User: The target is a putative quinol monooxygenase from Planomonospora.

Target sequence: MTDDTLLLRATFQIREEALEAFTDHARALVDAARSEKGVLSYEVLQDPDRPGRYVFLEEYADDDAMRTHMASELVQSYLRRLPRWLAAPATARVGGVRPLDRFSIDPA

Starting nanobody, numbered sequentially: QVQLVESGGGLVQAGGSLRLSCAASRSDIIIDIMGWYRQAPGKQRELVADILRNGSTEYADSVKGRFTIARDNAKNTAYLQMNSLKPEDTAVYYCNAISVWGYLSSLWGQGTQVTVSS

Modelled complex:
């Protein structure tokens, strides 16, 4: 049994008319997640070549941290709104991440 | 592998009542949100009502006071009681379930016709 961290990647295609509401909610999610115990990283990224496509990249220390976040009011509110915001089906993958070699380049 | 089994619906006179049911084919998974949307010919699908596991509900303004949503978490089943039905409630009603755990993010039922005659 290993103490793997969990990586979650979720992808959303958002209707143009829902973009403002979606990004406002996404900012609230990121802000709240930064203060949650066991949330190691939480980012929302936009694909520069695909307008309206957003990716959530989330890292959790363990299953309990992820379950606590998913049960939070902000996530539940997001899920409640999502069918009306989506232009295409949302997808997500989650899995354990084993430590691997890390690479970095320092800024000048 | 998870399906939504819908029942209820049909033809009813204005002022009448109908009760829709929606059961997930598995009771051993957590479903965060269950609810109904409806779509009338030529219109976009609109929220009717939804309910969280903790019992929190939301309703479209057009159905408040007339429709009640409830769920049985042990059976992963939701119920929509529709009272004081109006011809404007005529639509196909689609059950929706959202789960972030286990197998899926979203499921839709095949839809149930509700027709309210004047």
């Amino acid at each position: 049994m290993t103490d793997d961290t969990l990586l979650l990647r979720a992808t959303f295609q958002i209707r143009e008319e829902a973009l403002e509401a979606f990004t406002d909610h996404a900012r609230a999610l990121v802000d709240a997640a930064r203060s949650e115990k066991g949330v190691l990283s939480y980012e929302v990224l936009q694909d520069p070549d695909r307008p309206g496509r957003y990716v959530f990249l989330e890292e959790y220390a363990d299953d309990d941290a992820m379950r606590t976040h998913m049960a939070s009011e902000l996530v539940q509110s997001y899920l409640r709104r999502l069918p009306r915001w989506l232009a295409a089906p949302a997808t997500a993958r989650v899995g354990g991440v084993r430590p691997l070699d890390r690479f970095s380049i320092d800024p000048a | 592998q998870v399906q939504l089994v819908e029942s209820g619906g049909g033809l009813v006179q204005a002022g009448g009542s109908l009760r829709l049911s929606c059961a997930a084919s598995r009771s051993d998974i957590i479903i965060d949100i269950m609810g109904w949307y409806r779509q009338a010919p030529g219109k976009q699908r609109e929220l009717v009502a939804d309910i969280l596991r903790n019992g929190s509900t939301e309703y479209a303004d057009s159905v408040k006071g007339r429709f009640t949503i409830a769920r049985d978490n042990a059976k992963n089943t939701a119920y929509l009681q529709m009272n004081s039905l109006k011809p404007e409630d005529t639509a196909v009603y689609y059950c929706n379930a959202i789960s972030v755990w286990g197998y899926l993010s979203s499921l839709w039922g095949q839809g149930t016709q509700v027709t309210v005659s004047s």

Reply: All structures and outcomes here reflect a model's predictions, not laboratory measurements.

User: Round one makes I51F and S56T in CDR2. Ile51 grazes target Arg80, and Ser56 shares a backbone hydrogen bond with it. Claim: the variant is predicted to bind better than the starting design, our reference. Agree?

Reply: Disagree; predicted binding is worse. No reliable pose emerges, so the cause is unclear.

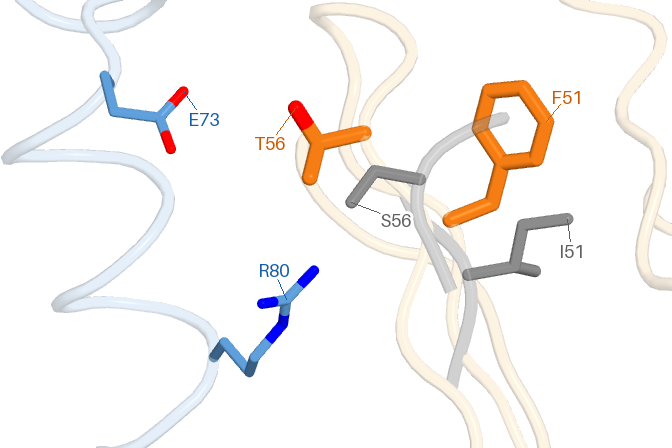
I51F and S56T near target Glu73 and Arg80, with old side chains gray, new ones orange and target residues blue. Dashes in these pictures mark polar contacts in a single prediction; the text counts only contacts that most of the models share.

User: Next come I98Q, S99N and G102R in CDR3. Only Ile98 has steady contacts, with target Leu79 and Pro83. What happens to predicted binding?

Reply: It drops sharply, and the model cannot place the nanobody confidently. Polar glutamine may suit that hydrophobic patch poorly.

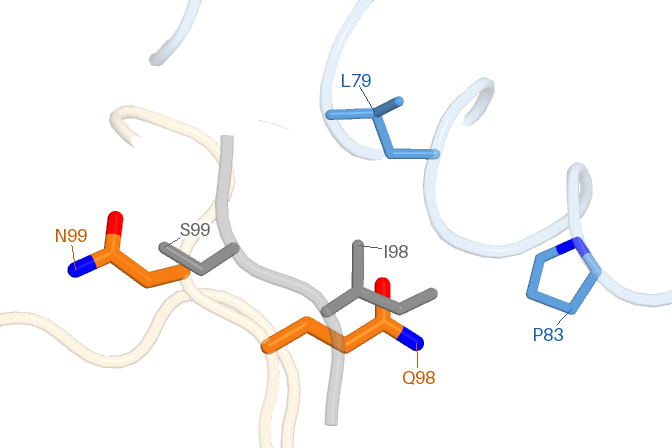
I98Q and S99N with target Leu79 and Pro83.

User: Consider D32N, S99N and V100I. Asp32 in CDR1 hydrogen-bonds to target Gln76 and touches Leu79, while Val100 rests on target Met70 and Leu79. Which is predicted to bind tighter, variant or reference?

Reply: The reference. Ile100 keeps both contacts and Asn99 makes none, but Asn32 only brushes Gln76. The lost hydrogen bond is a plausible cause.

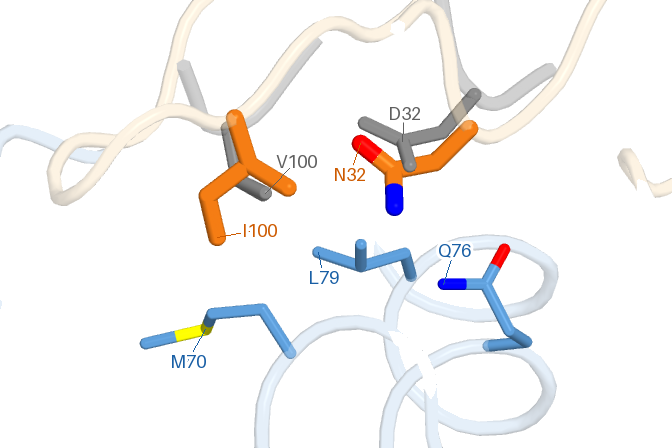
V100I and D32N with target Met70, Gln76 and Leu79.

User: Take D50Y, L52V and E58M. All three original residues touch target Arg80. Asp50 and Glu58 form salt bridges with it, and Glu58 also bridges to target Arg81. Claim: predicted binding improves.

Reply: Disagree; it is far worse, with no dependable pose. Removing two acids facing arginines probably costs charge complementarity.

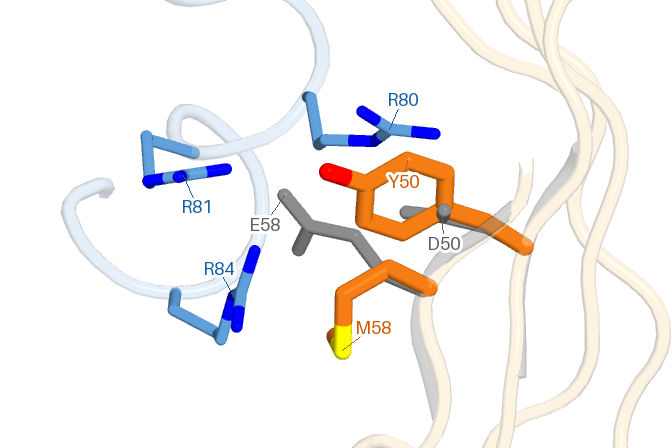
E58M and D50Y, overlaid on the reference pose, with target Arg80, Arg81 and Arg84.

User: Now D50E and L52I, both beside target Arg80, join W101F, where tryptophan lies against target Met66 and Arg67. How does predicted binding respond?

Reply: It falls steeply, leaving no trustworthy pose. These mutations preserve each residue's chemical class, so size and shape may matter too.

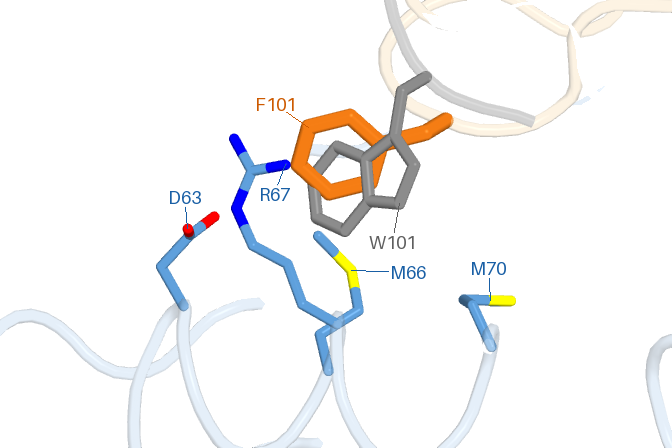
W101F with target Asp63, Met66, Arg67 and Met70.

User: What about I33V, S56D and W101Y? Ile33 touches target Leu79 and Arg80, Ser56 has its backbone bond to Arg80, and Trp101 covers target Met66 and Arg67. Which does the model favor?

Reply: The variant, which becomes the reference. Those contacts all survive, while Asp56 adds a salt bridge to Arg80 and Tyr101 hydrogen-bonds to target Asp63 and Arg67. The added polar contacts likely help, though no mutation can be credited alone.

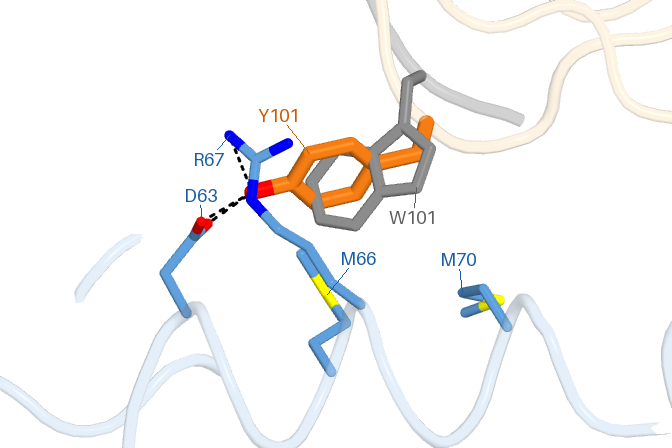
W101Y with target Asp63, Met66, Arg67 and Met70.

User: Round seven makes D32Y, L52R and R53Y. Asp32 bonds to target Gln76, Leu52 touches target Gln76 and Arg80, and Arg53 skims target Ala71 and Gln76. Claim: this is a better predicted binder.

Reply: Disagree; it is much worse and has no convincing pose. Arg52 may repel Arg80, and tyrosine may be too bulky at 32.

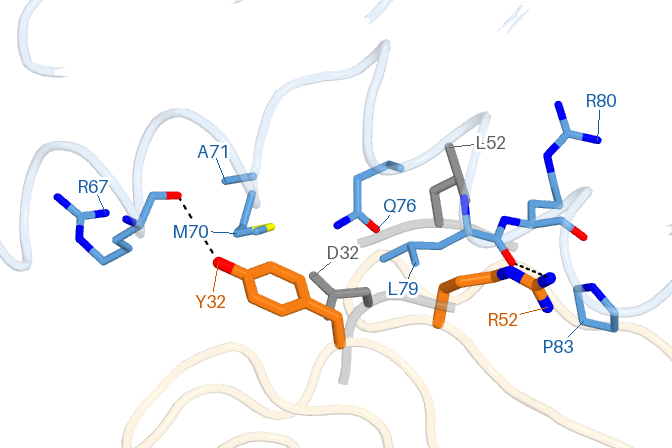
D32Y and L52R with target Arg67, Gln76, Leu79, Arg80 and nearby residues.

User: Next are I30T, D32L and I98V. Ile30 has no steady partner, Asp32 bonds to target Gln76, and Ile98 meets target Leu79 and Pro83. Where does predicted binding go?

Reply: Far down. Leu32 touches target Ala71, Gln76 and Leu79 but cannot make aspartate's hydrogen bond, Val98 no longer reaches Pro83, and binder Val100 leaves Leu79. These losses apparently outweigh binder Arg53's new backbone bond to Gln76 and binder Leu104's contact with Leu79.

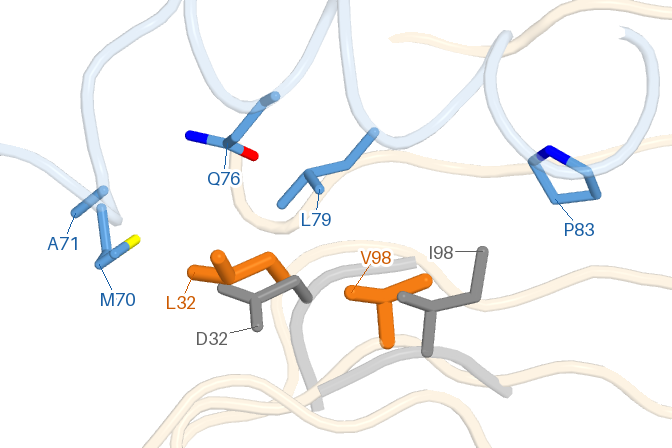
D32L and I98V with target Met70, Ala71, Gln76, Leu79 and Pro83.

User: D50R and R53D swap charges. Asp50 pairs with target Arg80, whereas Arg53 hardly meets the target. Which should bind tighter?

Reply: The reference, by a wide predicted margin. The variant's pose is uncertain, but Arg50 would replace a salt bridge with likely repulsion.

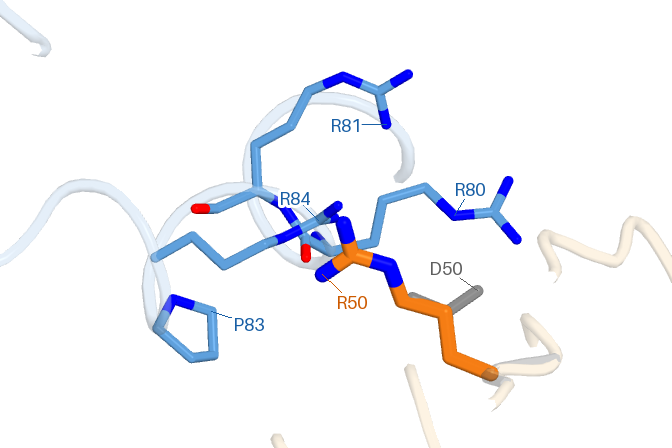
D50R, overlaid on the reference pose, with target Arg80, Arg81, Pro83 and Arg84.

User: Consider I30E and D56Q. Ile30 lacks lasting contacts, and Asp56 holds target Arg80 by a salt bridge and backbone bond. Claim: predicted binding strengthens.

Reply: Disagree; it is about equal, so the reference stays. Gln56 only grazes Arg80, while Glu30 gains a salt bridge to target Arg67. The two changes may offset each other.

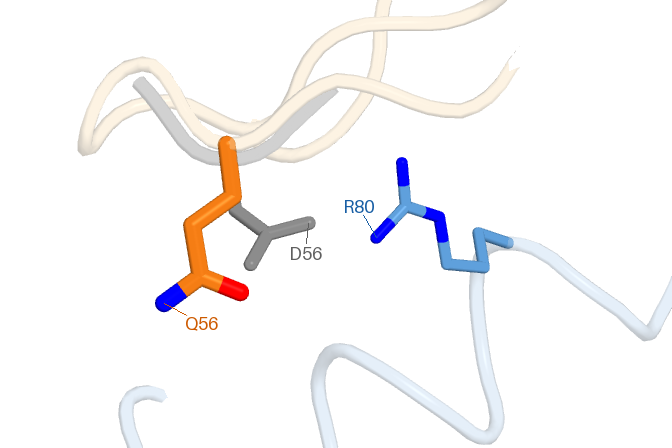
D56Q with target Arg80.

User: Now V33M, L52I and Y101N. Val33 touches target Leu79 and Arg80, Leu52 touches target Gln76 and Arg80, and Tyr101 engages target Asp63, Met66 and Arg67. What happens to modelled binding?

Reply: It weakens greatly. Ile52 keeps its partners, but Met33 loses Leu79, binder Asp32 stops packing against Gln76, and Asn101 holds nothing steadily. Asparagine is probably too small to replace the ring.

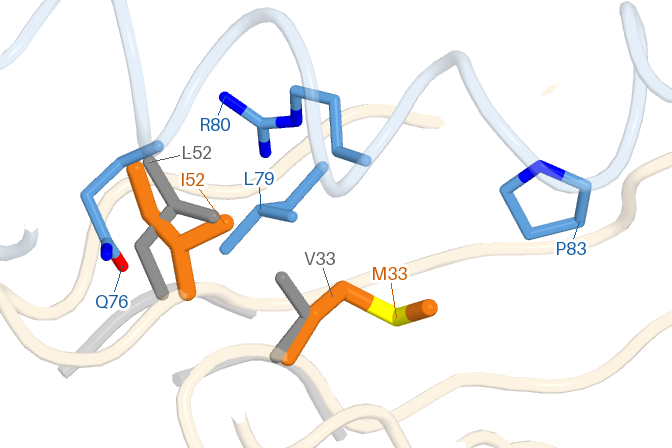
V33M and L52I with target Gln76, Leu79, Arg80 and Pro83.

User: N54S and S105G change a CDR2 and a CDR3 residue, neither in steady contact with the target. Which design is predicted to bind tighter?

Reply: The variant, our new reference. Neither new residue makes steady contact either, but binder Tyr101 gains a backbone bond to target Arg67, Tyr103 settles against target Met66, and Ile98 leaves target Leu79. Glycine may let CDR3 rearrange, though the contacts don't establish why the design improves.

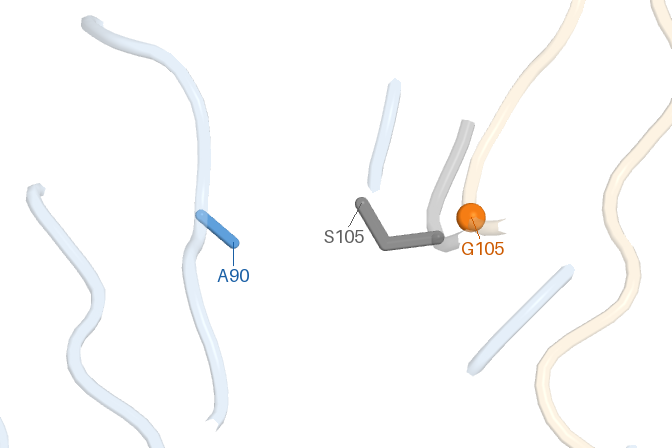
S105G with target Ala90.

User: Take L52F, Y101E and Y103L. Leu52 lies against target Arg80, Tyr101 against target Arg67, and Tyr103 against target Met66 and Val94. Claim: the model prefers this variant.

Reply: Disagree; predicted binding is far worse, without a credible pose. Glu101 gives up aromatic packing and may repel target Asp63, while Phe52 may crowd Arg80.

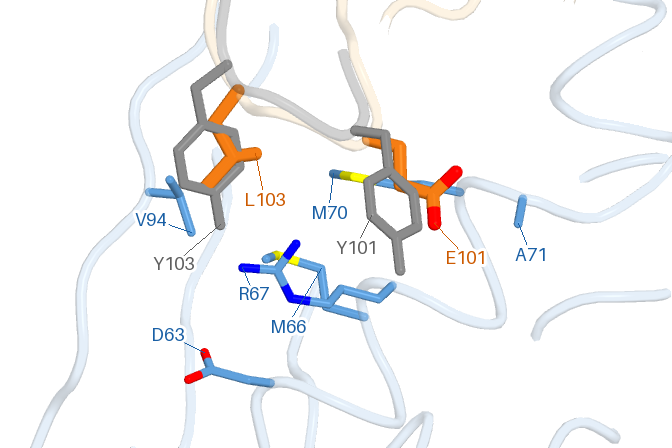
Y103L and Y101E with target Asp63, Met66, Arg67, Val94 and nearby residues.

User: Next come G102R, Y103G and L104F. Of the original three, only Tyr103 has steady partners, target Met66 and Val94. How does predicted binding change?

Reply: It rises, and this becomes the reference. Gly103 and Phe104 make no steady contact, but Arg102 forms a salt bridge with target Asp63. Binder Tyr101 trades its backbone bond to target Arg67 for a hydrogen bond to Asp63, and Ile98 regains target Leu79. Engaging Asp63 plausibly helps, although G102R also appears in round two's much poorer variant, so context matters.

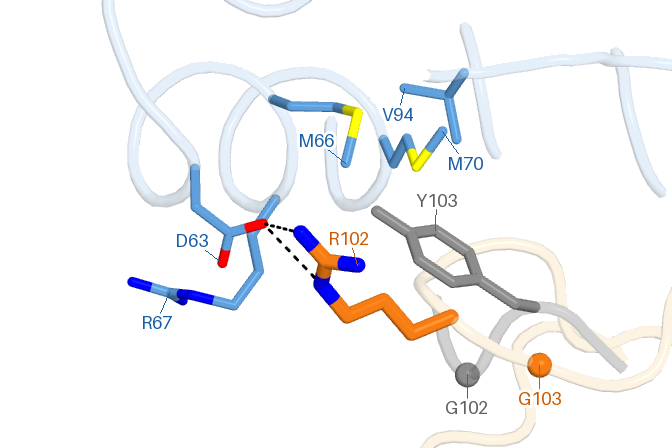
Y103G and G102R with target Asp63, Met66, Arg67, Met70 and Val94.

User: What about D50E and I98L? Asp50 bridges to target Arg80, and Ile98 sits on target Leu79 and Pro83. Which is expected to bind tighter?

Reply: The reference, by far. Leu98 keeps both contacts, but Glu50's salt bridge moves to target Arg84. Binder Tyr37 gains a hydrogen bond to Arg84, while Leu47 loses contact with it and Glu58 loses its bridge to target Arg81. The longer acid seems to disturb this charged network.

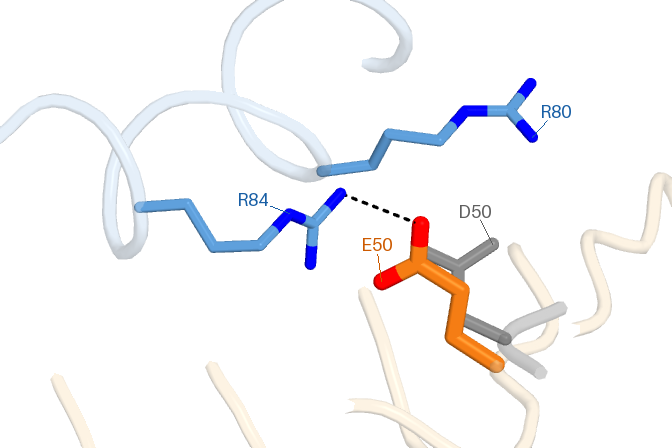
D50E with target Arg80 and Arg84.

User: Consider D32N, S99N and Y101W. Asp32 bonds to target Gln76, Ser99 has no steady partner, and Tyr101 bonds to target Asp63 while touching Met66, Arg67 and Met70. Claim: predicted binding improves.

Reply: Disagree; it is far worse. Asn32 touches Gln76 and target Leu79 without the hydrogen bond, and Trp101 retains only Arg67. Losing both hydrogen bonds and much of the ring's packing likely contributes.

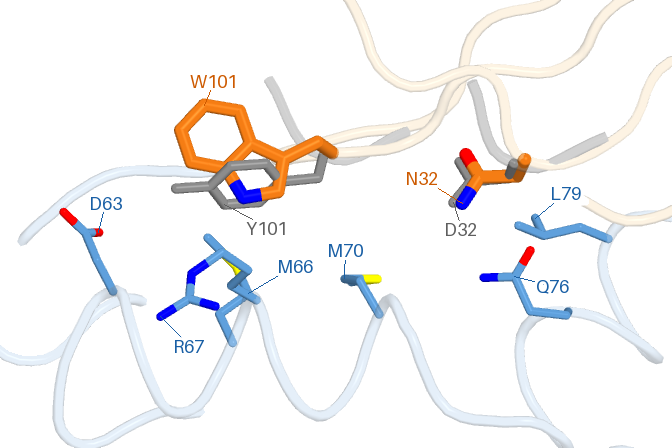
Y101W and D32N with target Asp63, Met66, Arg67, Met70, Gln76 and Leu79.

User: Which design is best overall, and what does this target want?

Reply: Round fourteen's design, carrying I33V, N54S, S56D, W101Y, G102R, Y103G, L104F and S105G, is predicted to bind far better than the start, with a confidently modelled interface.

Final sequence: QVQLVESGGGLVQAGGSLRLSCAASRSDIIIDVMGWYRQAPGKQRELVADILRSGDTEYADSVKGRFTIARDNAKNTAYLQMNSLKPEDTAVYYCNAISVYRGFGSLWGQGTQVTVSS

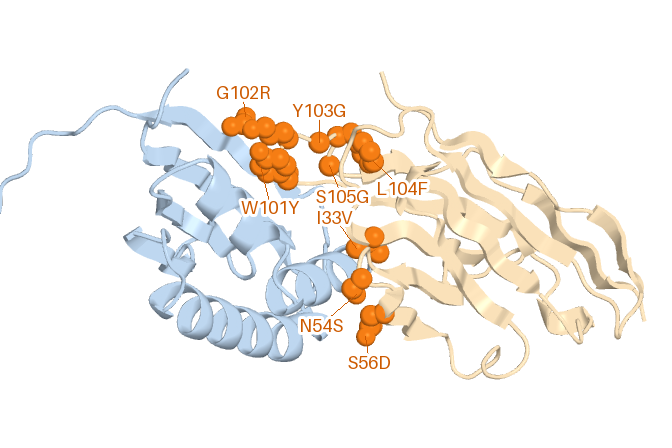
The final complex, with the target pale blue, the binder pale orange and changed side chains as orange spheres.

Because mutations come in groups, individual preferences are inferences. On this helical surface, the predictions favor acids facing target Arg80 and Arg81: binder Asp50, Asp56 and Glu58, with Leu52 alongside. Binder Val33, Ile98 and Val100 supply aliphatic packing around target Met70, Leu79 and Pro83, while framework Tyr37 and Leu47 rest on target Arg84. Binder Asp32 provides a hydrogen bond to target Gln76. Tyr101 offers a ring for target Met66, Arg67 and Met70, and joins binder Arg102 in holding target Asp63.

The predictions disfavor designs that put positive charge beside target Arg80, lengthen or remove binder Asp50, replace Asp32, Leu52 or Ile98, or drop the aromatic ring at 101.